The target is SdhE, an FAD assembly factor from Gammaproteobacteria. The site is an arginine-rich surface formed by two helices near the N-terminus and the loops beside them.

Target sequence: MDPAADLRRLRWRCRRGMRELDQLFERWLAREYPTAGDAERGVFLRLLDCEDDRLWRWFMGYEACPDAELAALIARIRALPA

Starting antibody Fv: VH: QVQLQESGPGLVKPSETLSLTCTVSGGSISERFLEWGWIRQPPGKGLEWIGSIWSEVYTFYNPSLKSRVTISVDTSKNQFSLKMNSMTAADTAVYYCAREILKALGPGSRPKVNPFDYWGQGTLVTVSS VL: QSALTQPPSVSGAPGQRVAISCTGSSADSDDGALVHWYQQLPRTAPKLLIYGGNIRASGVPDRFSGSQSGTSASLVITGLQPEDEADYFCQSLDLSLGEDVFGTGTKVTVL

Computed backbone of the complex, before any changes:
């Protein structure tokens, strides 16, 4: 599969229709994904497979994510400057 | 109001490189959820997507043109550019720049669209000796 | 690069209804197959007319409407007016290839 096509599909998956969440995902995909290792990219793909209601609660801080890898990535995404 | 304007030479010699610039006004080229694209239209023919750029880093190209096309962004000038190598008479066309916006049509991850919502006026490029 | 298929031309008298088909959008009917429509008046740039299959862009009269089912989309102009004489292009993103794809174009003639 063409890497450019994969990235366009990934960007598409990042757009959830929830303003704050969408901005966080786009920021990380633009700034961090290019230099992220395969393991962290894999965790990001797993994060995008989660339901939007859960993602919202985790990113807004209403609920702690029980998966350690996802929780670590959520913290890194939240820490990116706007 | 976002506006796009193409600039560059209207005449290019065969085998030379076309260089076009699109200047964006009324908005920031760095705004989120945007891609910046080049589309061309040979006289009397249809529209052909050349390529798009997102976030200075990611480019997406029409495979039939990919080997000779480079799209880039200059955020300090609020511009993006097209370079196309090895021009031939078949490349004679009106070249448009356009903004492509990724929109969600509602909450949830499913109904999304990516239309070209703003276009430049176009610039004719003729490839001739 | 594949193009979406449109009839080359359609015509109608003022006040009539014309329809333009657009077929061959990505067969994967989940996300990404939604079709957008552009109007290109003579010697001008294309302008976004309909997006997401059926949503009118700002300032577009309600005599323009769109619909989409499966891999086929339609643009309908009711109450056809002389200023509607233009070329119309459909477009979608082929998400499996990561490519923007335009239709072959339809010339609307007002008789």
């Amino acid at each position: 599969m063409d890497p450019a096509a994969d990235l366009r599909r990934l960007r598409w998956r990042c757009r959830r229709g929830m303003r704050e969440l969408d901005q966080l995902f786009e920021r990380w995909l633009a700034r961090e994904y290019p230099t992220a290792g395969d393991a962290e990219r894999g965790v990001f793909l797993r994060l995008l497979d989660c339901e939007d209601d859960r993602l919202w609660r985790w990113f807004m801080g209403y609920e702690a994510c029980p998966d350690a890898e996802l929780a670590a990535l959520i913290a890194r995404i939240r820490a990116l400057p706007a | 109001q976002v506006q796009l304007q193409e600039s560059g030479p209207g005449l290019v010699k065969p085998s030379e490189t076309l260089s076009l610039t699109c200047t964006v006004s009324g908005g920031s080229i760095s705004e989120r959820f945007l891609e910046w694209g080049w589309i061309r239209q040979p006289p009397g023919k249809g529209l052909e997507w050349i390529g798009s750029i997102w976030s200075e880093v990611y480019t997406f190209y029409n495979p039939s043109l990919k080997s000779r096309v480079t799209i880039s962004v200059d955020t300090s000038k609020n511009q993006f550019s097209l370079k196309m190598n090895s021009m031939t008479a078949a490349d004679t066309a009106v070249y448009y720049c356009a903004r492509e916006i990724l929109k969600a049509l509602g909450p949830g991850s499913r109904p999304k669209v990516n239309p070209f919502d703003y276009w430049g006026q176009g610039t004719l490029v003729t490839v001739s000796s | 690069q594949s193009a979406l298929t449109q009839p080359p031309s359609v015509s109608g008298a003022p006040g009539q209804r014309v329809a333009i088909s657009c077929t061959g959008s990505s067969a994967d009917s989940d996300d990404g197959a939604l079709v957008h429509w552009y109007q290109q008046l003579p010697r001008t740039a294309p302008k976004l007319l309909i997006y997401g299959g059926n949503i009118r862009a700002s300032g577009v009269p309600d005599r323009f409407s769109g619909s989409q089912s499966g891999t086929s989309a339609s643009l309908v102009i009711t109450g056809l007016q002389p200023e509607d004489e233009a070329d119309y292009f459909c477009q979608s993103l082929d998400l499996s290839l990561g490519e923007d794809v335009f239709g072959t174009g339809t010339k609307v003639t007002v008789l």

All structures and effects on binding here come from computation, not experiment. Antibody residues are marked heavy or light and numbered sequentially along each chain; unmarked residues belong to the target.

## Heavy F33W, light D100W

Heavy Phe33 lies against Arg15, Asp22, Gln23 and Glu26, and light Asp100 forms a salt bridge with Arg8. In your view, do heavy F33W and light D100W make the antibody stick better?

No, predicted binding is far worse. Heavy Trp33 still finds broad contact, but light Trp100 only grazes Arg8, which also loses its salt bridge to heavy Glu100. Depriving Arg8 of acidic partners is the likely cost.

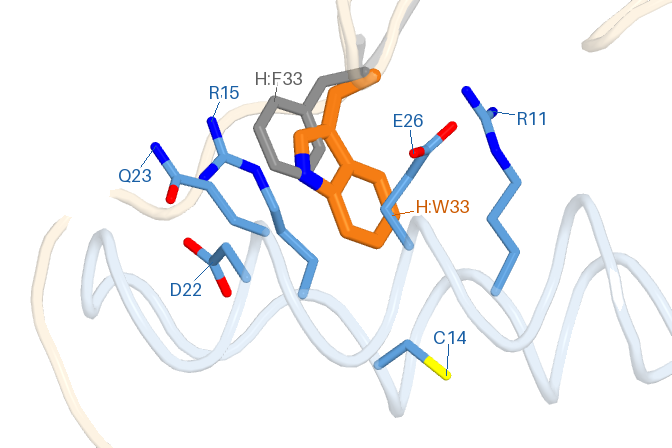
Heavy F33W near Arg11, Arg15, Asp22 and Glu26, with the old side chain gray, the new one orange and target residues blue. Here and below, any dashes link polar atoms that lie close in one sampled model; the text counts only contacts that most of the models share.

## Heavy P107Y, light G98A

Heavy Pro107 skims Arg16 and Gly17, while light Gly98 hydrogen-bonds to Arg8 through its backbone. What do heavy P107Y and light G98A do to affinity?

They raise predicted affinity, and this mutant becomes the incumbent, the best design so far. Heavy Tyr107 rests on Gly17 and Met18, and light Ala98 keeps the backbone bond while nestling against Ala5 and Arg8. Added packing from either change may outweigh a lost hydrogen bond between heavy Trp54 and Glu26.

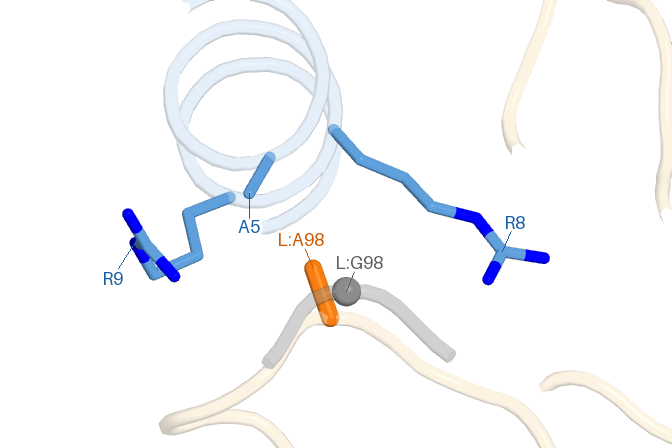
Light G98A beside Ala5, Arg8 and Arg9.

## Heavy F60N, light D100S

Heavy Phe60 covers Ala4 and Arg8, and light Asp100 pairs with that arginine. What consequence do heavy F60N and light D100S have?

Modelled binding becomes weaker, and the antibody docks differently. Heavy Asn60 only brushes Arg19, and light Ser100 has no lasting contact. Removing nonpolar cover and a countercharge together probably loosens the hold on Arg8.

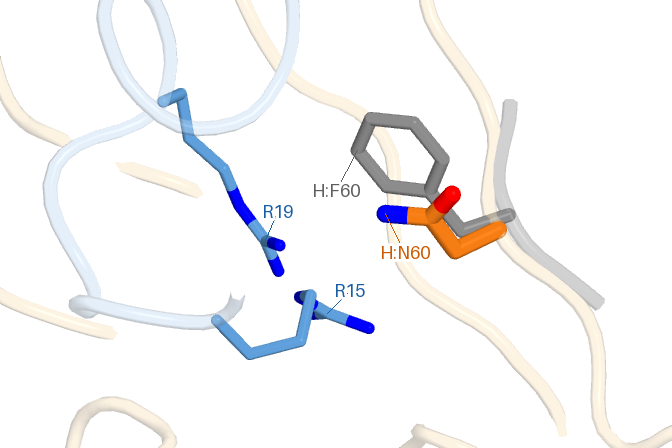
Heavy F60N near Arg15 and Arg19, with the old binder overlaid on the new pose.

## Heavy Y58M

Heavy Tyr58 touches Leu7, Ala30 and Pro34, and hydrogen-bonds to the backbone of Ala30. Should I expect heavy Y58M to boost binding?

No, expect a decline. Heavy Met58 contacts Ala4 and Leu7 but leaves Ala30 and Pro34. Methionine has neither the flat ring nor the hydroxyl of tyrosine, which probably matters more than the contacts gained nearby.

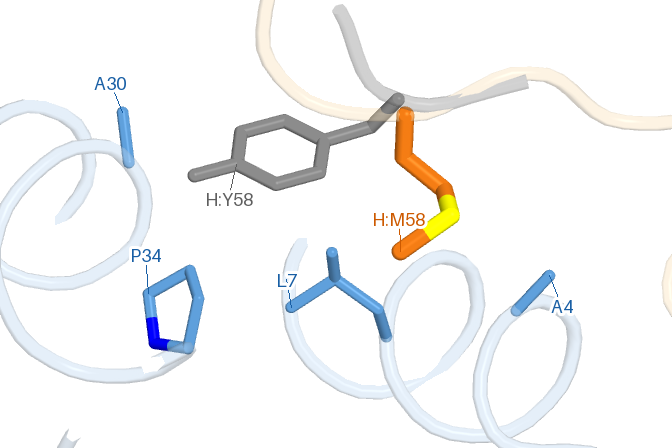
Heavy Y58M among Ala4, Leu7, Ala30 and Pro34.

## Heavy R32L and F33S, light L93F

Heavy Arg32 touches Gln23, heavy Phe33 spans Arg15, Asp22, Gln23 and Glu26, and light Leu93 meets Trp12. Does the mutant with heavy R32L, heavy F33S and light L93F bind less well than the incumbent?

No, it is predicted to bind better, and all three changes carry forward. The backbones of heavy Leu32 and heavy Ser33 hydrogen-bond to Arg11, and the leucine leans on Glu26 and Arg27. Light Phe93 reaches Arg8 as well as Trp12. Shedding positive charge and adding a ring beside Arg8 could each suit this basic surface, but their effects cannot be separated.

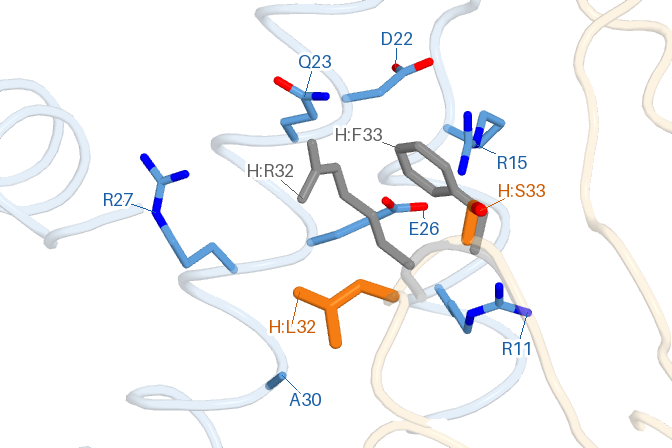
Heavy F33S and R32L near Arg11, Arg15, Gln23, Glu26 and Arg27.

## Heavy S52R, light L95W

Heavy Ser52 sits just within reach of Arg8, and light Leu95 rests against Arg9 and Trp12. Any binding penalty from heavy S52R with light L95W?

Yes, a large predicted penalty. Light Trp95 keeps the leucine's partners and adds Arg8, while heavy Arg52 presses a positive charge against that same arginine. Repulsion is a likely cause, though crowding by the tryptophan may contribute.

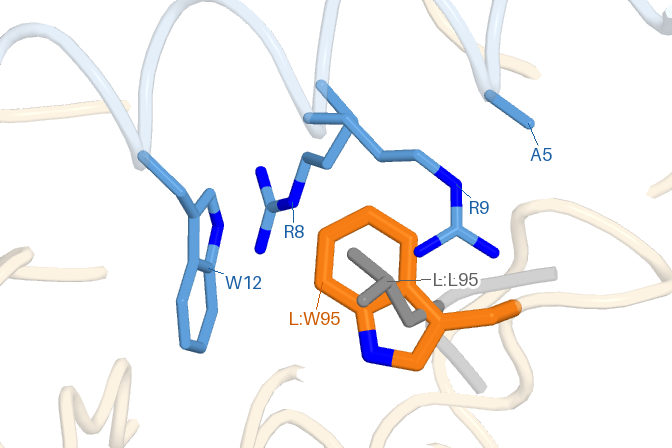
Light L95W near Arg8, Arg9 and Trp12, with the old binder overlaid on the new pose.

## Heavy S109E and K112H

Heavy Ser109 hardly meets Arg16, whereas heavy Lys112 lies along Trp12 and Arg15 and hydrogen-bonds to their backbones. Would you say heavy S109E and K112H make the antibody stick better?

No, they make computed binding worse. Heavy Glu109 forms no salt bridge with Arg16, and heavy His112 retains only the packing against Trp12. Histidine is probably too short to reach the backbone carbonyls as lysine does.

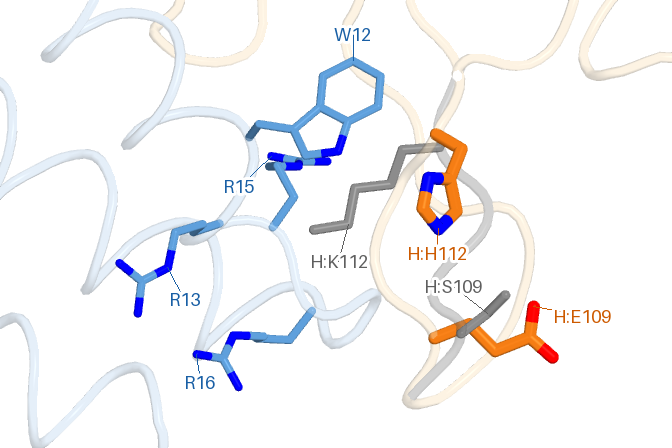
Heavy K112H and S109E beside Trp12, Arg13, Arg15 and Arg16.

## Heavy F60V

Heavy Phe60 still sits against Ala4 and Arg8. What does heavy F60V do to affinity?

It raises modelled affinity, giving a new incumbent. Heavy Val60 keeps the same partners, heavy Tyr58 gains Ala4 and Arg8, and heavy Val57 meets Ala30. The smaller nonpolar side chain may let its neighbours settle closer, although some contacts go, including the tyrosine's hydrogen bond to Ala30.

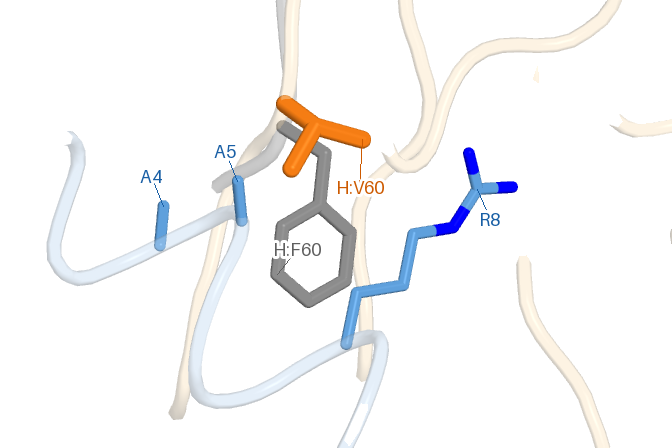
Heavy F60V beside Ala4, Ala5 and Arg8.

## Heavy G108T

Heavy Gly108 makes only glancing contact with Arg16 and Gly17. What consequence does heavy G108T have for binding?

Essentially none is predicted, so the incumbent stays. Heavy Thr108 has no stable target contact, suggesting that this position contributes little.

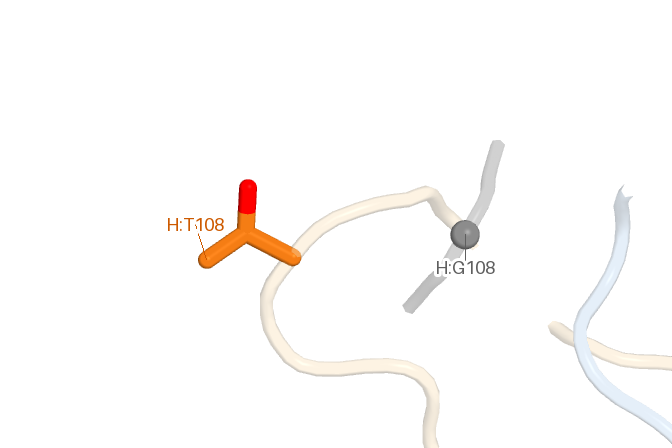
Heavy G108T with the old binder overlaid on the new pose and no target residue near enough to draw.

## Heavy S33G and S52R

Heavy Ser33 bonds to Arg11 through its backbone, and heavy Ser52 lies at the fringe of Arg8. Should I expect a boost from heavy S33G and S52R?

No, expect a steep decline. Heavy Gly33 and heavy Leu32 lose their backbone bonds to Arg11, perhaps because glycine loosens the loop. Heavy Arg52 again meets the like charge of Arg8, making it a recurring suspect, though it is never tested alone.

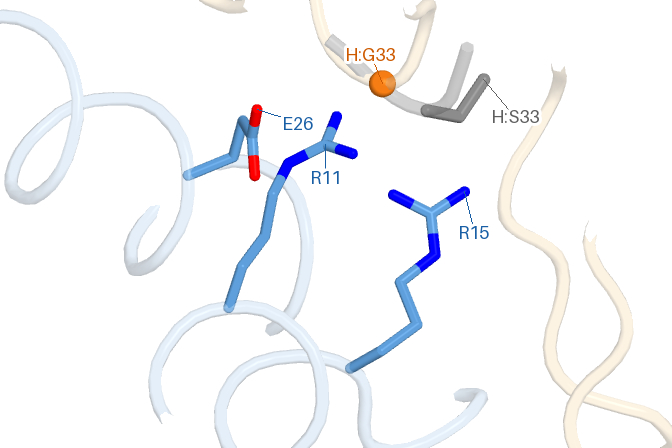
Heavy S33G near Arg11, Arg15 and Glu26.

## Heavy S33N and L34V

Heavy Ser33 has its backbone bond to Arg11, which heavy Leu34 only grazes. Does the mutant with heavy S33N and L34V bind less well than the incumbent?

No, about as well by prediction, and the incumbent is retained. Heavy Asn33 preserves the bond and heavy Val34 remains peripheral. The backbone seems to matter more here than the particular side chains.

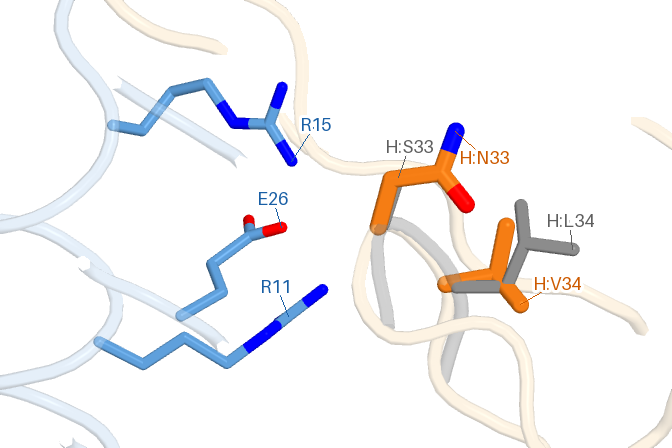
Heavy S33N and L34V near Arg11, Arg15 and Glu26.

## Heavy W54E and A104Q

Heavy Trp54 spreads over Arg11, Leu29 and Ala30, while heavy Ala104 skims Arg15, Arg16 and Gly17. Any penalty from heavy W54E and A104Q?

Yes, a severe computed one. Heavy Gln104 packs against Arg16 and Gly17, but heavy Glu54 scarcely reaches Arg11 and abandons Leu29 and Ala30. Even on a basic surface, an acid appears to be a poor substitute for a ring covering a nonpolar patch.

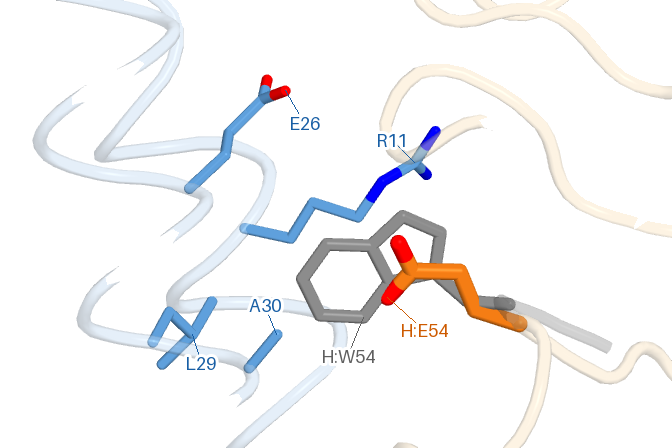
Heavy W54E near Arg11, Glu26, Leu29 and Ala30.

## Heavy L34Y

Heavy Leu34 has only faint contact with Arg11. Do you think heavy L34Y makes the antibody stick better?

No, predicted binding stays roughly where it is, and the change is not kept. Heavy Tyr34 engages Arg11 just as faintly, so the ring apparently finds nothing more to hold.

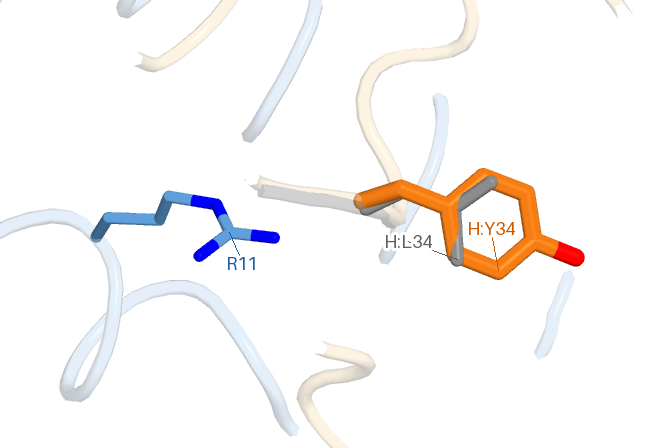
Heavy L34Y beside Arg11.

## Heavy L102R and S109T, light L95K

Heavy Leu102 fits among Arg11, Trp12 and Arg15, heavy Ser109 brushes Arg16, and light Leu95 contacts Arg9 and Trp12. What do heavy L102R, heavy S109T and light L95K do to affinity?

They lower predicted affinity sharply. Heavy Arg102 gains salt bridges to Asp22 and Glu26, but gives up the leucine's packing and sits near positive Arg15. Light Lys95 loses Arg9, and heavy Thr109 has no steady partner. The new salt bridges seemingly cannot repay lost packing and extra positive charge among arginines.

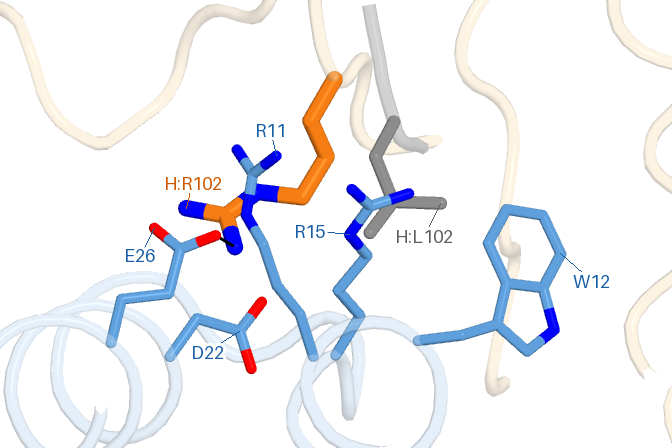
Heavy L102R among Arg11, Trp12, Arg15, Asp22 and Glu26.

## Heavy S109R and N114D

Heavy Ser109 lies at the edge of Arg16, and heavy Asn114 rests on Trp12. What follows for binding from heavy S109R and N114D?

Modelled binding is about unchanged, and the incumbent stands. Heavy Arg109 makes no lasting contact, which may be why its charge is tolerated. Heavy Asp114, shaped much like asparagine, still meets Trp12.

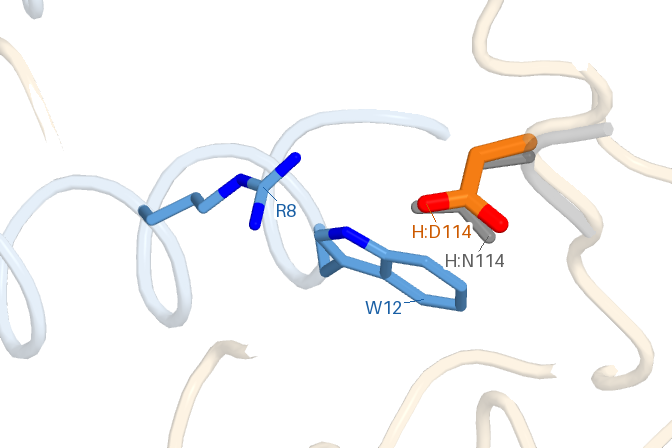
Heavy N114D near Arg8 and Trp12.

## Heavy S33F, W54D and V60F

Heavy Ser33 bonds to Arg11, heavy Trp54 covers Arg11, Leu29 and Ala30, and heavy Val60 touches Ala4 and Arg8. Should I expect heavy S33F, W54D and V60F to boost binding?

No, expect a large drop. Both restored phenylalanines pack against the target, and heavy Asp54 forms a salt bridge with Arg11, but it also approaches negative Glu26 and leaves Leu29 and Ala30. Losing the tryptophan again looks costly, and reversing the valine change may add to the loss.

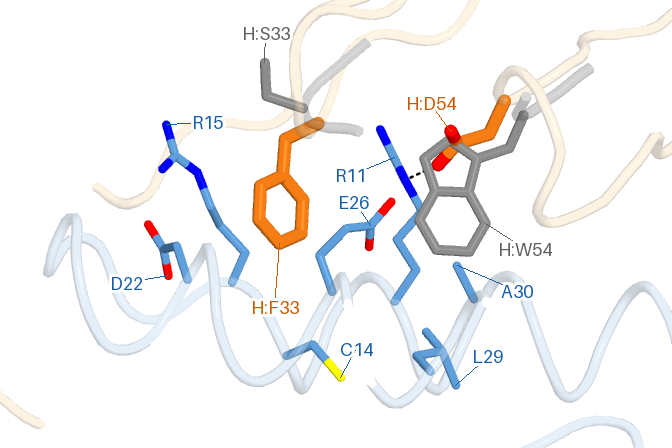
Heavy S33F and W54D near Arg11, Arg15, Glu26, Leu29 and Ala30.

## Heavy L32T and L102F

Heavy Leu32 bonds to Arg11 through its backbone and touches Glu26 and Ala30, while heavy Leu102 contacts Arg11, Trp12 and Arg15. Does the mutant with heavy L32T and L102F bind less well than the incumbent?

Yes, less well by prediction. Heavy Thr32 only skims Arg11 and Glu26, and heavy Phe102 keeps Trp12 and Arg15 but loses Arg11. Heavy Ser33 also loses its bond to Arg11, although heavy Leu34 gains one. A looser fit around that arginine is a plausible cause.

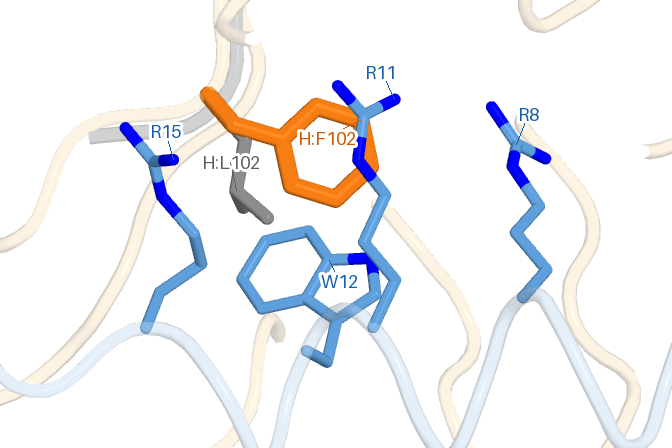
Heavy L102F near Arg8, Arg11, Trp12 and Arg15.

## Which design comes out best?

The last incumbent carries heavy R32L, F33S, F60V and P107Y with light L93F and G98A. It is predicted to bind far better than the start, and its interface is modelled with confidence.

Final sequence: VH: QVQLQESGPGLVKPSETLSLTCTVSGGSISELSLEWGWIRQPPGKGLEWIGSIWSEVYTVYNPSLKSRVTISVDTSKNQFSLKMNSMTAADTAVYYCAREILKALGYGSRPKVNPFDYWGQGTLVTVSS VL: QSALTQPPSVSGAPGQRVAISCTGSSADSDDGALVHWYQQLPRTAPKLLIYGGNIRASGVPDRFSGSQSGTSASLVITGLQPEDEADYFCQSFDLSLAEDVFGTGTKVTVL

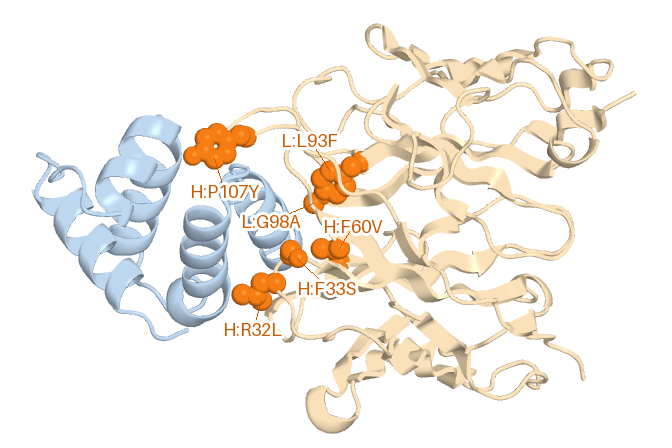
The final complex, with the target pale blue, the binder pale orange and side chains that differ from the start as orange spheres.

## What does this target want from a binder?

The predictions favor surrounding Arg8, Arg11 and Trp12. Acids at heavy 35, heavy 100 and light 100 pair with the arginines, supported by backbone hydrogen bonds from heavy 32, heavy 33 and light 98. Trp12 is covered by nonpolar side chains at heavy 102, light 93 and light 95, while the long heavy Lys112 reaches the target's backbone.

They also favor aromatic rings at heavy 54 and heavy 58, valine over phenylalanine at heavy 60, and leucine at heavy 32. Heavy positions 34, 108 and 109 appear to offer little.

The predictions argue against placing positive charge beside the target's arginines, removing the acidic partners of Arg8, or trading nonpolar packing for a salt bridge. Most changes come in combinations, so the preferences at heavy 58 and heavy 60, each tested alone, have the most direct support.